# Tuning a nanobody against a plant DUF7803 protein

The target is a DUF7803 domain-containing protein from land plants (Embryophyta).

Target sequence: MEETILVGDDLMLGPPSPLIPPDIASHVLEGVELCDGILKKLFLCLQINDIEPFCQDEIALYRRCAENRDKELRQRIEESERKLGQLMPEKDAKERATQLQSEVTLLERRLVLASGMQGMEGFRQRWSLHGCLQDTKKRLEALEQGVEKRKPDDERIIQEPHSKKGWRLWQ

Starting nanobody, numbered sequentially rather than by an antibody scheme: EVQLVESGGGLVQPGGSLRLSCVGSGRIFNIFFIGWYRQAPGQEPEFLARIFSGGVTNYADSVKGRFTISRDLAKSTVYLQMDYLKPEDTAVYYCNALGAGPFAFAWGQGTQVTVSS

Backbone model:
Amino acid sequence: MEETILVGDDLMLGPPSPLIPPDIASHVLEGVELCDGILKKLFLCLQINDIEPFCQDEIALYRRCAENRDKELRQRIEESERKLGQLMPEKDAKERATQLQSEVTLLERRLVLASGMQGMEGFRQRWSLHGCLQDTKKRLEALEQGVEKRKPDDERIIQEPHSKKGWRLWQ
Amino acid sequence: EVQLVESGGGLVQPGGSLRLSCVGSGRIFNIFFIGWYRQAPGQEPEFLARIFSGGVTNYADSVKGRFTISRDLAKSTVYLQMDYLKPEDTAVYYCNALGAGPFAFAWGQGTQVTVSS
Repeated sequence: MEETILVGDDLMLGPPSPLIPPDIASHVLEGVELCDGILKKLFLCLQINDIEPFCQDEIALYRRCAENRDKELRQRIEESERKLGQLMPEKDAKERATQLQSEVTLLERRLVLASGMQGMEGFRQRWSLHGCLQDTKKRLEALEQGVEKRKPDDERIIQEPHSKKGWRLWQ
Repeated sequence: EVQLVESGGGLVQPGGSLRLSCVGSGRIFNIFFIGWYRQAPGQEPEFLARIFSGGVTNYADSVKGRFTISRDLAKSTVYLQMDYLKPEDTAVYYCNALGAGPFAFAWGQGTQVTVSS
């Protein structure tokens, strides 16, 4: 291969891949199929053919695998936020909710600003921002659902922090 | 529009170090990860390390502790620092970028690393 090989999906047939929050990443990613085997087959195909159109079967397999991967990742992110809301110290959970709400507000502002951008680049940016906004809203919703499931008593099980930078359930 | 160019390969003696660079050009939206793979002659590509868009890193067990992936967002560059190199590390090293957006993935052309005395 003499040049960078690029594969585009200009149809944007679903939401963009989720951002993996660093503080829950080890749990979210553990055991998830990241499509490495399919990516290897695609890489080998492109080495032989050097032209994207000749590897469409491998590309279609990757897209299907990536859809399933992203569904699993989103599910794990939501479950992790829900567990954090239920199990982390209530002060930390409320602080996290405030941080997520601030991110929602920032993304809403960016999306308004992107509404004036033209052409395919404008569409791609709005598509990416909208996906991130929806994901962040779902994280906040899951966290708040976890907070609502806390026992009324003050006998909650509190997980010890596993990092120097605050509360983490897995690290 | 998105291009990845690897550099920094070369000949190095066992125990030596190299730093590979992967420079991205063009506008990349919604990158899931950028990573490094290698392929020795007659072998299948082997995953080495990746860095997700949020900064989380992930390493193959075979290189954990010897290789370090990092990035400089201002330069659109991802690095692979390789320490304590062995003859078994001899291969062509490739970077790739993965996302679900307009560019599902991109692969660079590769850079040769040769570890020999």

Every structure and mutation effect described here comes from computational prediction, not measurement.

## Trial 1

Problem: What happens when the nanobody's CDR3 loop loses a methyl group, through A to G at position 100?

Solution: Computed binding goes up, and this design becomes the parent, the base for further mutations. A100 rests against target P16 and S17, whereas glycine only grazes S17 and W127. Binder F29 also gains contact with target E121. Glycine's flexibility may let the loop settle more comfortably.

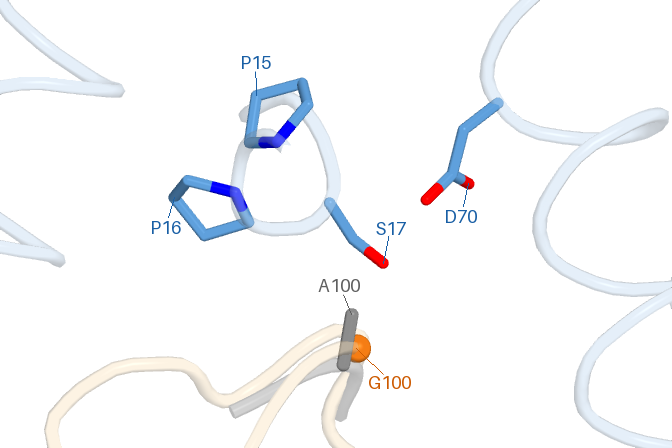
A to G at position 100 near target P15, P16, S17 and D70, with the old side chain gray, the new one orange and target residues blue. Throughout, dashed lines are the polar contacts of just the one model drawn; only those that persist from model to model count as bonds in the text.

## Trial 2

Problem: How does a branched side chain fare in CDR3, with A to V at position 104?

Solution: Predicted affinity holds about level, so the parent stays. Both residues merely brush target V7 and G8, and the extra carbons apparently find little to do.

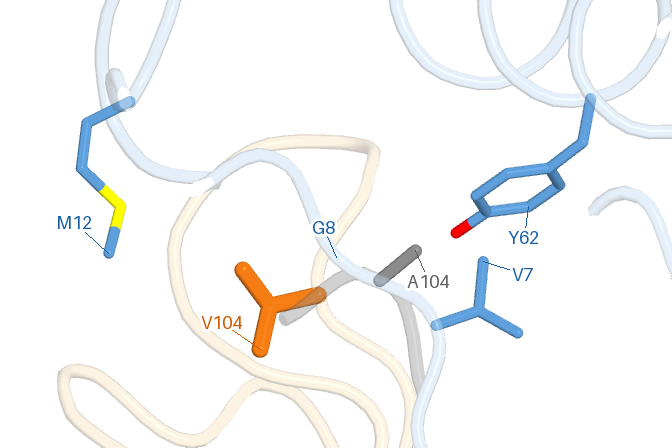
A to V at position 104, with target V7, G8, M12 and Y62.

## Trial 3

Problem: What follows from F to L at both position 52 in CDR2 and position 105 in CDR3?

Solution: Predicted affinity falls sharply, and the variant cannot be placed reliably. In the parent, F52 lies against target I20 and L29, while F105 meets V7, L42 and L46 and shares a backbone hydrogen bond with V7. Leucine may fill these greasy patches less well, but either mutation could be responsible.

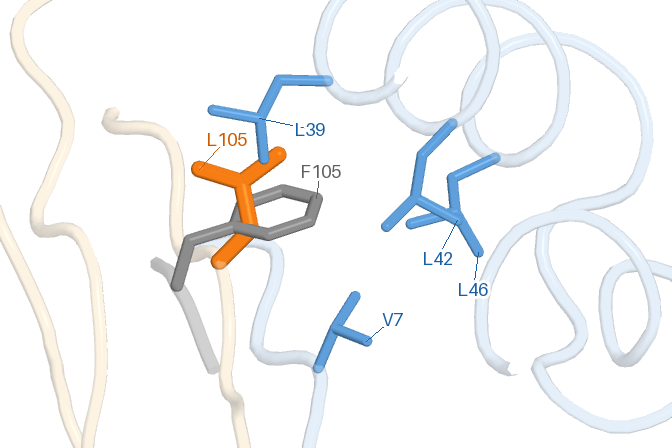
F to L at position 105, overlaid on the parent's pose, with target V7, L39, L42 and L46.

## Trial 4

Problem: What does a negative charge do in CDR2, with G to D at position 54?

Solution: The mutation is predicted to be very damaging. Glycine sits at the edge of target L19, I20 and P22, and aspartate presses on P22. This nonpolar stretch may leave little room for a side chain, or the loop may need glycine's backbone freedom.

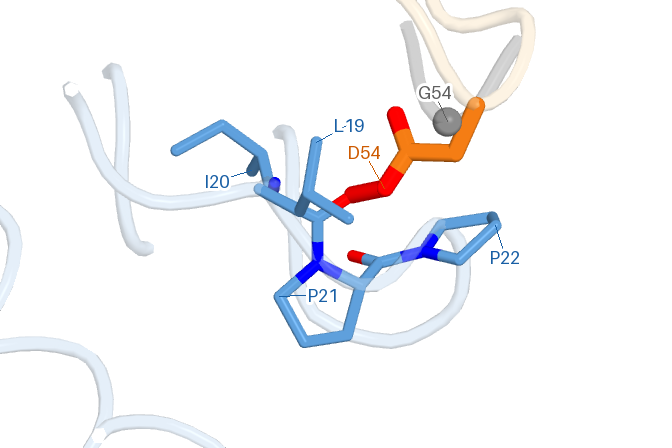
G to D at position 54, with target L19, I20, P21 and P22.

## Trial 5

Problem: How does the design respond to N to V at position 30 in CDR1, plus R to T at position 50 in CDR2?

Solution: Computed binding goes down steeply, leaving no trustworthy pose. The parent's N30 touches target P16 and hydrogen-bonds to the S17 backbone, while its R50 forms a salt bridge with target D36. Valine's side chain cannot hydrogen-bond and threonine has no charge, so either loss could matter.

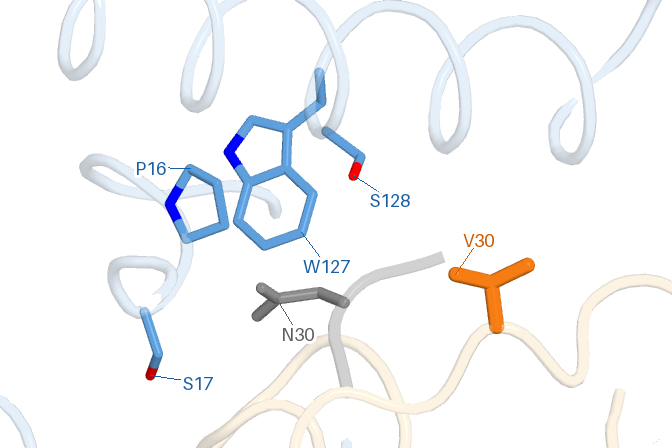
N to V at position 30, overlaid on the parent's pose, with target P16, S17, W127 and S128.

## Trial 6

Problem: What about R to D at position 50, together with A to L at position 106 in CDR3?

Solution: The predicted effect is strongly negative, and the binder's placement becomes uncertain. Aspartate would face target D36 with a like charge, plausibly turning attraction into repulsion. Binder A106 only skims target T4, I5 and L6, and leucine's share of the damage is unknown.

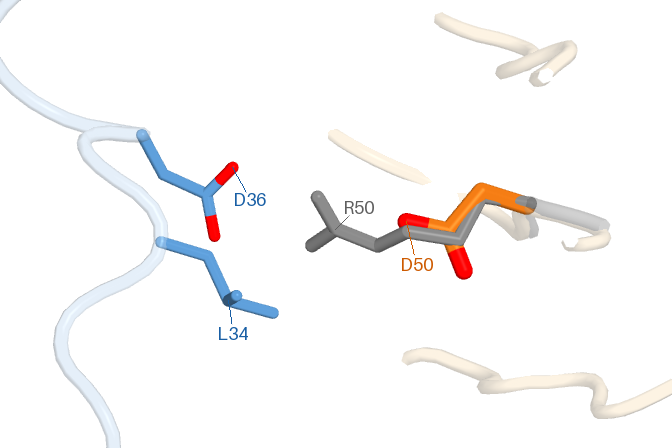
R to D at position 50, overlaid on the parent's pose, with target L34 and D36.

## Trial 7

Problem: What does R to Y at position 50 do by itself?

Solution: It is predicted to impair binding severely, and no dependable pose emerges. Tyrosine is large and can hydrogen-bond, but cannot form the salt bridge to target D36. This single mutation shows that the model depends on R50, probably for its charge and reach.

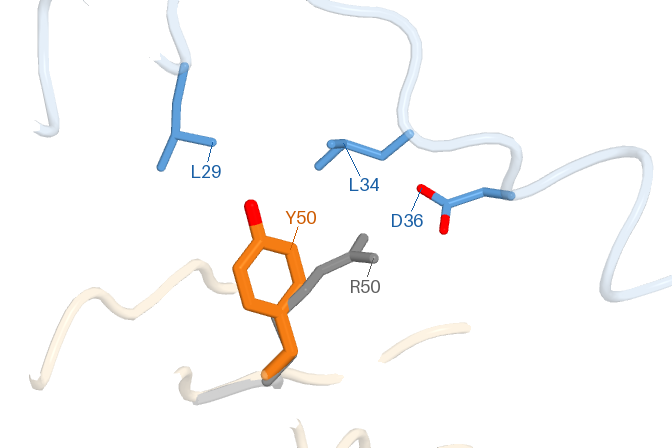
R to Y at position 50, overlaid on the parent's pose, with target L29, L34 and D36.

## Trial 8

Problem: What comes of pairing G to R at position 54 with A to G at position 106?

Solution: Predicted affinity falls a long way, and the complex has no reliable arrangement. Both original residues touch the target only lightly. Crowding near target L19, I20 and P22 would fit trial 4, though a looser CDR3 could also contribute.

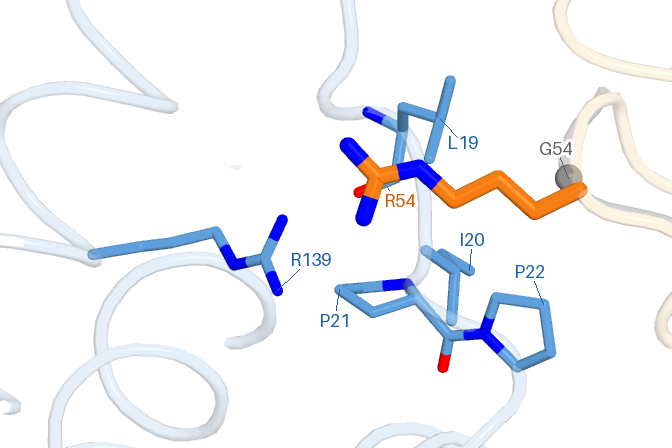
G to R at position 54, overlaid on the parent's pose, with target L19, I20, P21, P22 and R139.

## Trial 9

Problem: How does a longer polar side chain fare in CDR2, with S to N at position 53?

Solution: The mutation is predicted to improve binding, and it joins G100 in the parent. Serine hardly reaches target L19. Asparagine packs against it and hydrogen-bonds to the backbone of target P18 and I20, although binder F29 loses its contact with target E121. The amide probably helps because even a nonpolar loop offers polar backbone atoms.

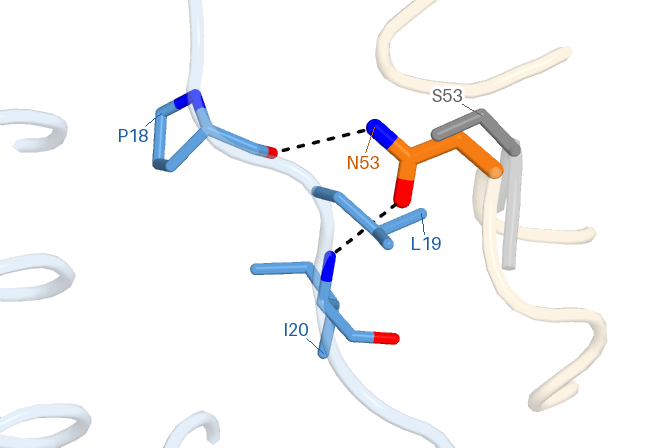
S to N at position 53, with target P18, L19 and I20.

## Trial 10

Problem: What if that site turns hydrophobic, through N to L at position 53?

Solution: Computed binding goes down sharply. Leucine gives up both hydrogen bonds and lies against target P22 and A25 instead. Binder V2, L4 and V56 also lose contacts, while Y37 gains one with target K40. Since the two side chains are similar in size, the amide looks like the important feature.

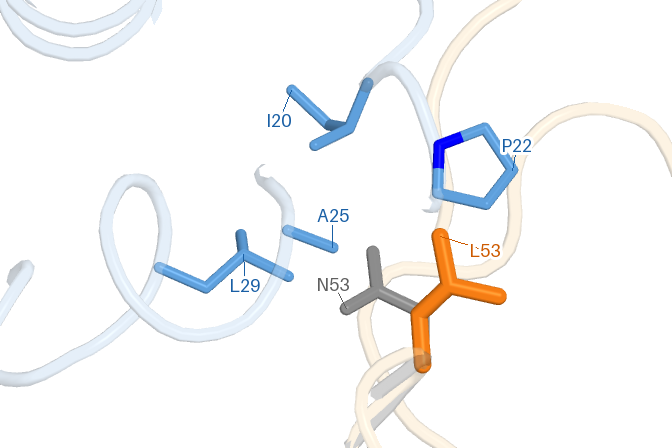
N to L at position 53, with the parent overlaid on the new pose beside target I20, P22, A25 and L29.

## Trial 11

Problem: What does F to L at position 105 do alone?

Solution: It is predicted to be tolerated, without displacing the parent. Leucine keeps the backbone bond to target V7 and the packing with L42 and Y62, but no longer packs against V7 or L46. Binder L4 also loses its packing with target T4. This casts suspicion on position 52 in trial 3, although the parent has since changed.

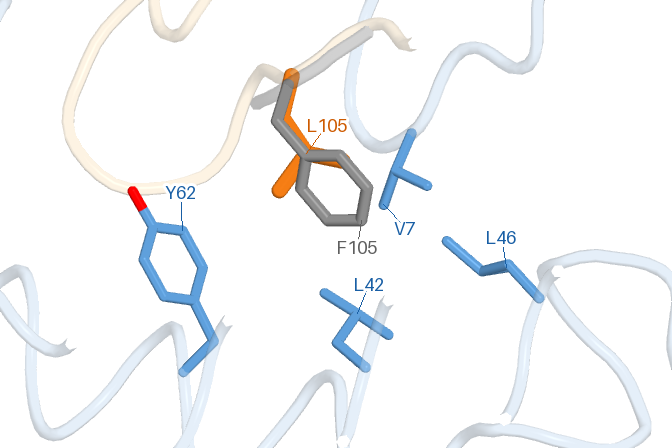
F to L at position 105, with target V7, L42, L46 and Y62.

## Trial 12

Problem: What happens when CDR1 loses a ring, through F to A at position 29?

Solution: Computed binding is essentially unchanged, and the parent keeps F29. Phenylalanine spans target R124, Q125 and S128, while alanine reaches only R124. A ring on such a polar surface may contribute little.

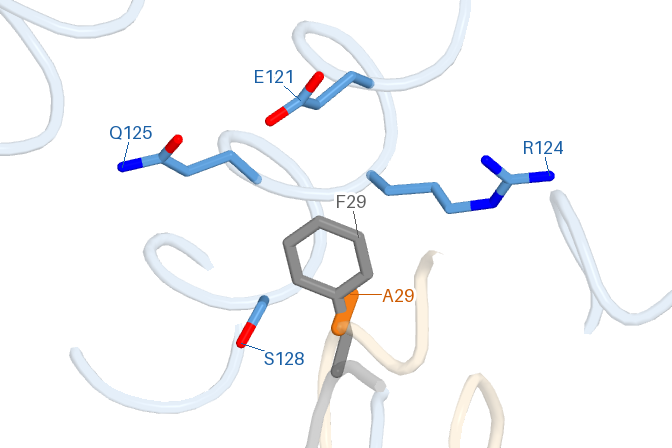
F to A at position 29, with target E121, R124, Q125 and S128.

## Trial 13

Problem: How does a nonpolar side chain fare, with G to V at position 54?

Solution: The predicted effect is heavily negative. Valine contacts target I20 and P22, but binder V2 and L4 lose their hold on target L6 and T4. Acidic, basic and nonpolar replacements have all accompanied large drops, suggesting a constraint of space or backbone shape.

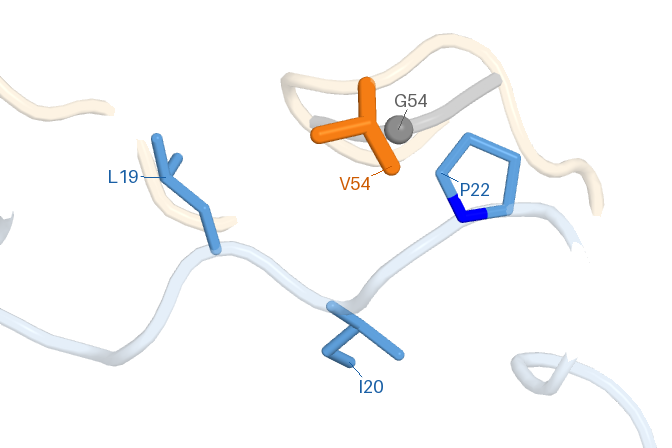
G to V at position 54, with target L19, I20 and P22.

## Trial 14

Problem: What happens when CDR3 gains a ring, through A to F at position 104?

Solution: The predicted effect is neutral, so the parent stands. Alanine's contact with target G8 is traded for one with L6. As in trial 2, the site seems to accept bulk without rewarding it.

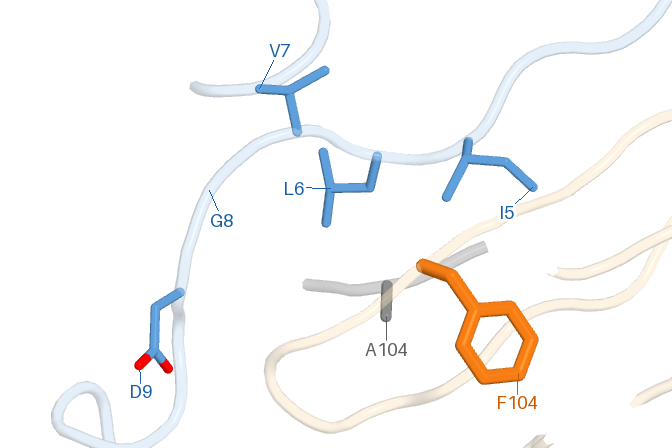
A to F at position 104, with target I5 through D9.

## Trial 15

Problem: What comes of shrinking two side chains, N to S at position 30 and L to A at position 98 in CDR3?

Solution: Predicted affinity rises, and both mutations enter the parent. N30 touches target P16 and hydrogen-bonds to S128, whereas serine has no consistent partner. Binder L98 meets target L39 and Y62, and alanine retains only L39.

The pose also shifts. Binder I31 now meets target S128 and binder F33 meets S17 and I20, while binder V2 and L4 lose their contacts. Smaller side chains may allow a better overall fit, but neither mutation can be credited alone.

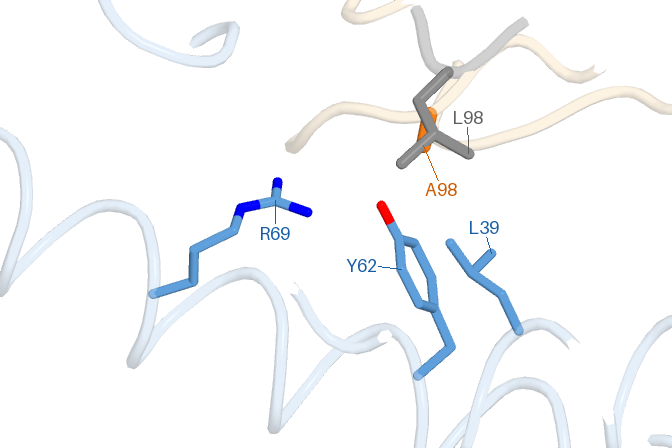
L to A at position 98, with target L39, Y62 and R69.

## Trial 16

Problem: How does CDR2 respond to F to I at position 52?

Solution: Computed binding goes down. Phenylalanine bridges target I20, L29 and L34, while isoleucine reaches only L29. The pose moves too: binder F32 replaces F33 against target S17 and I20, binder I31 loses its contact, and binder R27 gains a salt bridge with target E121. The broad ring seems better suited to covering this hydrophobic patch.

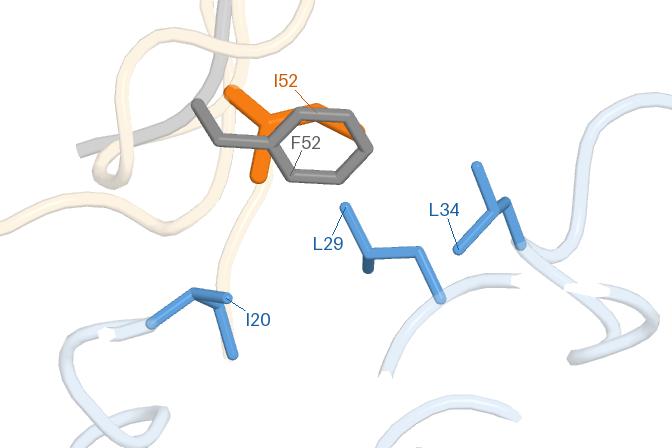
F to I at position 52, with target I20, L29 and L34.

## Trial 17

Problem: What does a neutral amide do, with R to N at position 50?

Solution: The mutation is predicted to be highly damaging, and the model finds no convincing placement. Arginine lies against target L34 and pairs with D36. Asparagine is shorter and uncharged, so loss of the salt bridge is again the likely cause.

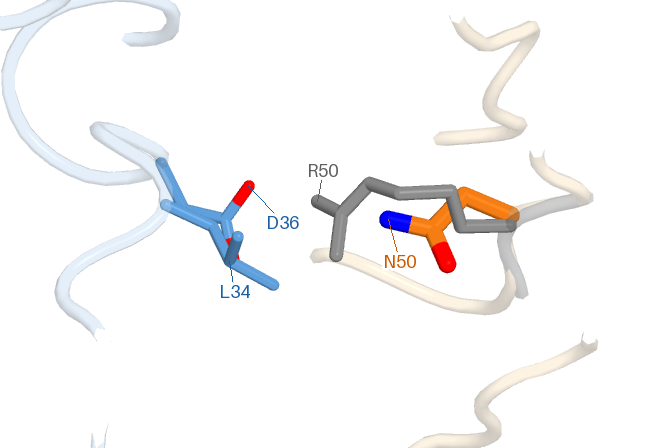
R to N at position 50, overlaid on the parent's pose, with target L34 and D36.

## What this target wants

The best design comes from trial 15 and carries N to S at position 30, S to N at 53, L to A at 98 and A to G at 100. Its predicted binding is far better than the starting nanobody's, and its interface is modelled with confidence.

Final sequence: EVQLVESGGGLVQPGGSLRLSCVGSGRIFSIFFIGWYRQAPGQEPEFLARIFNGGVTNYADSVKGRFTISRDLAKSTVYLQMDYLKPEDTAVYYCNAAGGGPFAFAWGQGTQVTVSS

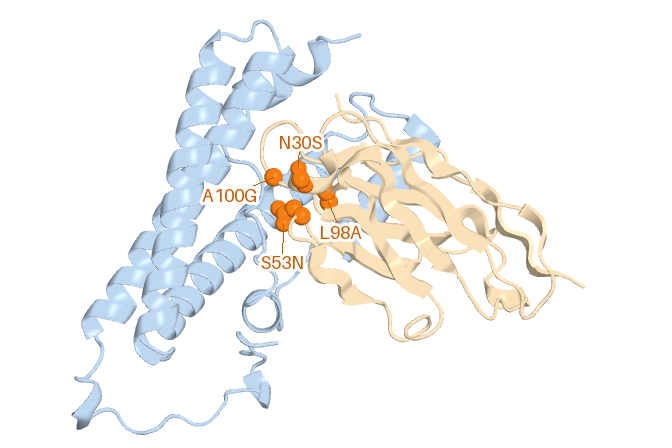
The final complex, with the target pale blue, the binder pale orange and side chains that differ from the start as orange spheres.

The predictions are most demanding in CDR2. They favor arginine at 50 opposite target D36, a phenylalanine ring at 52 across target I20, L29 and L34, asparagine at 53 to bond with the target backbone, and glycine at 54.

In CDR3 they favor glycine at 100, whose backbone ends up bonded to target S17, and alanine at 98, at least alongside serine at 30. Position 105 accepts either phenylalanine or leucine against target L42 and Y62. Positions 29 and 104 look permissive in the parents tested.

Other modelled contacts remain untested by mutation. Binder F33 lies against target S17, I20, R69 and L73, and binder F103 against M120, F123, R124 and W127. Framework residues P45, Y94 and W107 gather around target F43, while binder Y37 and Q39 hydrogen-bond to target D36 and Q47, respectively.

Above all, the predictions argue against removing the positive charge at 50, dropping the ring at 52, making 53 hydrophobic or adding a side chain at 54.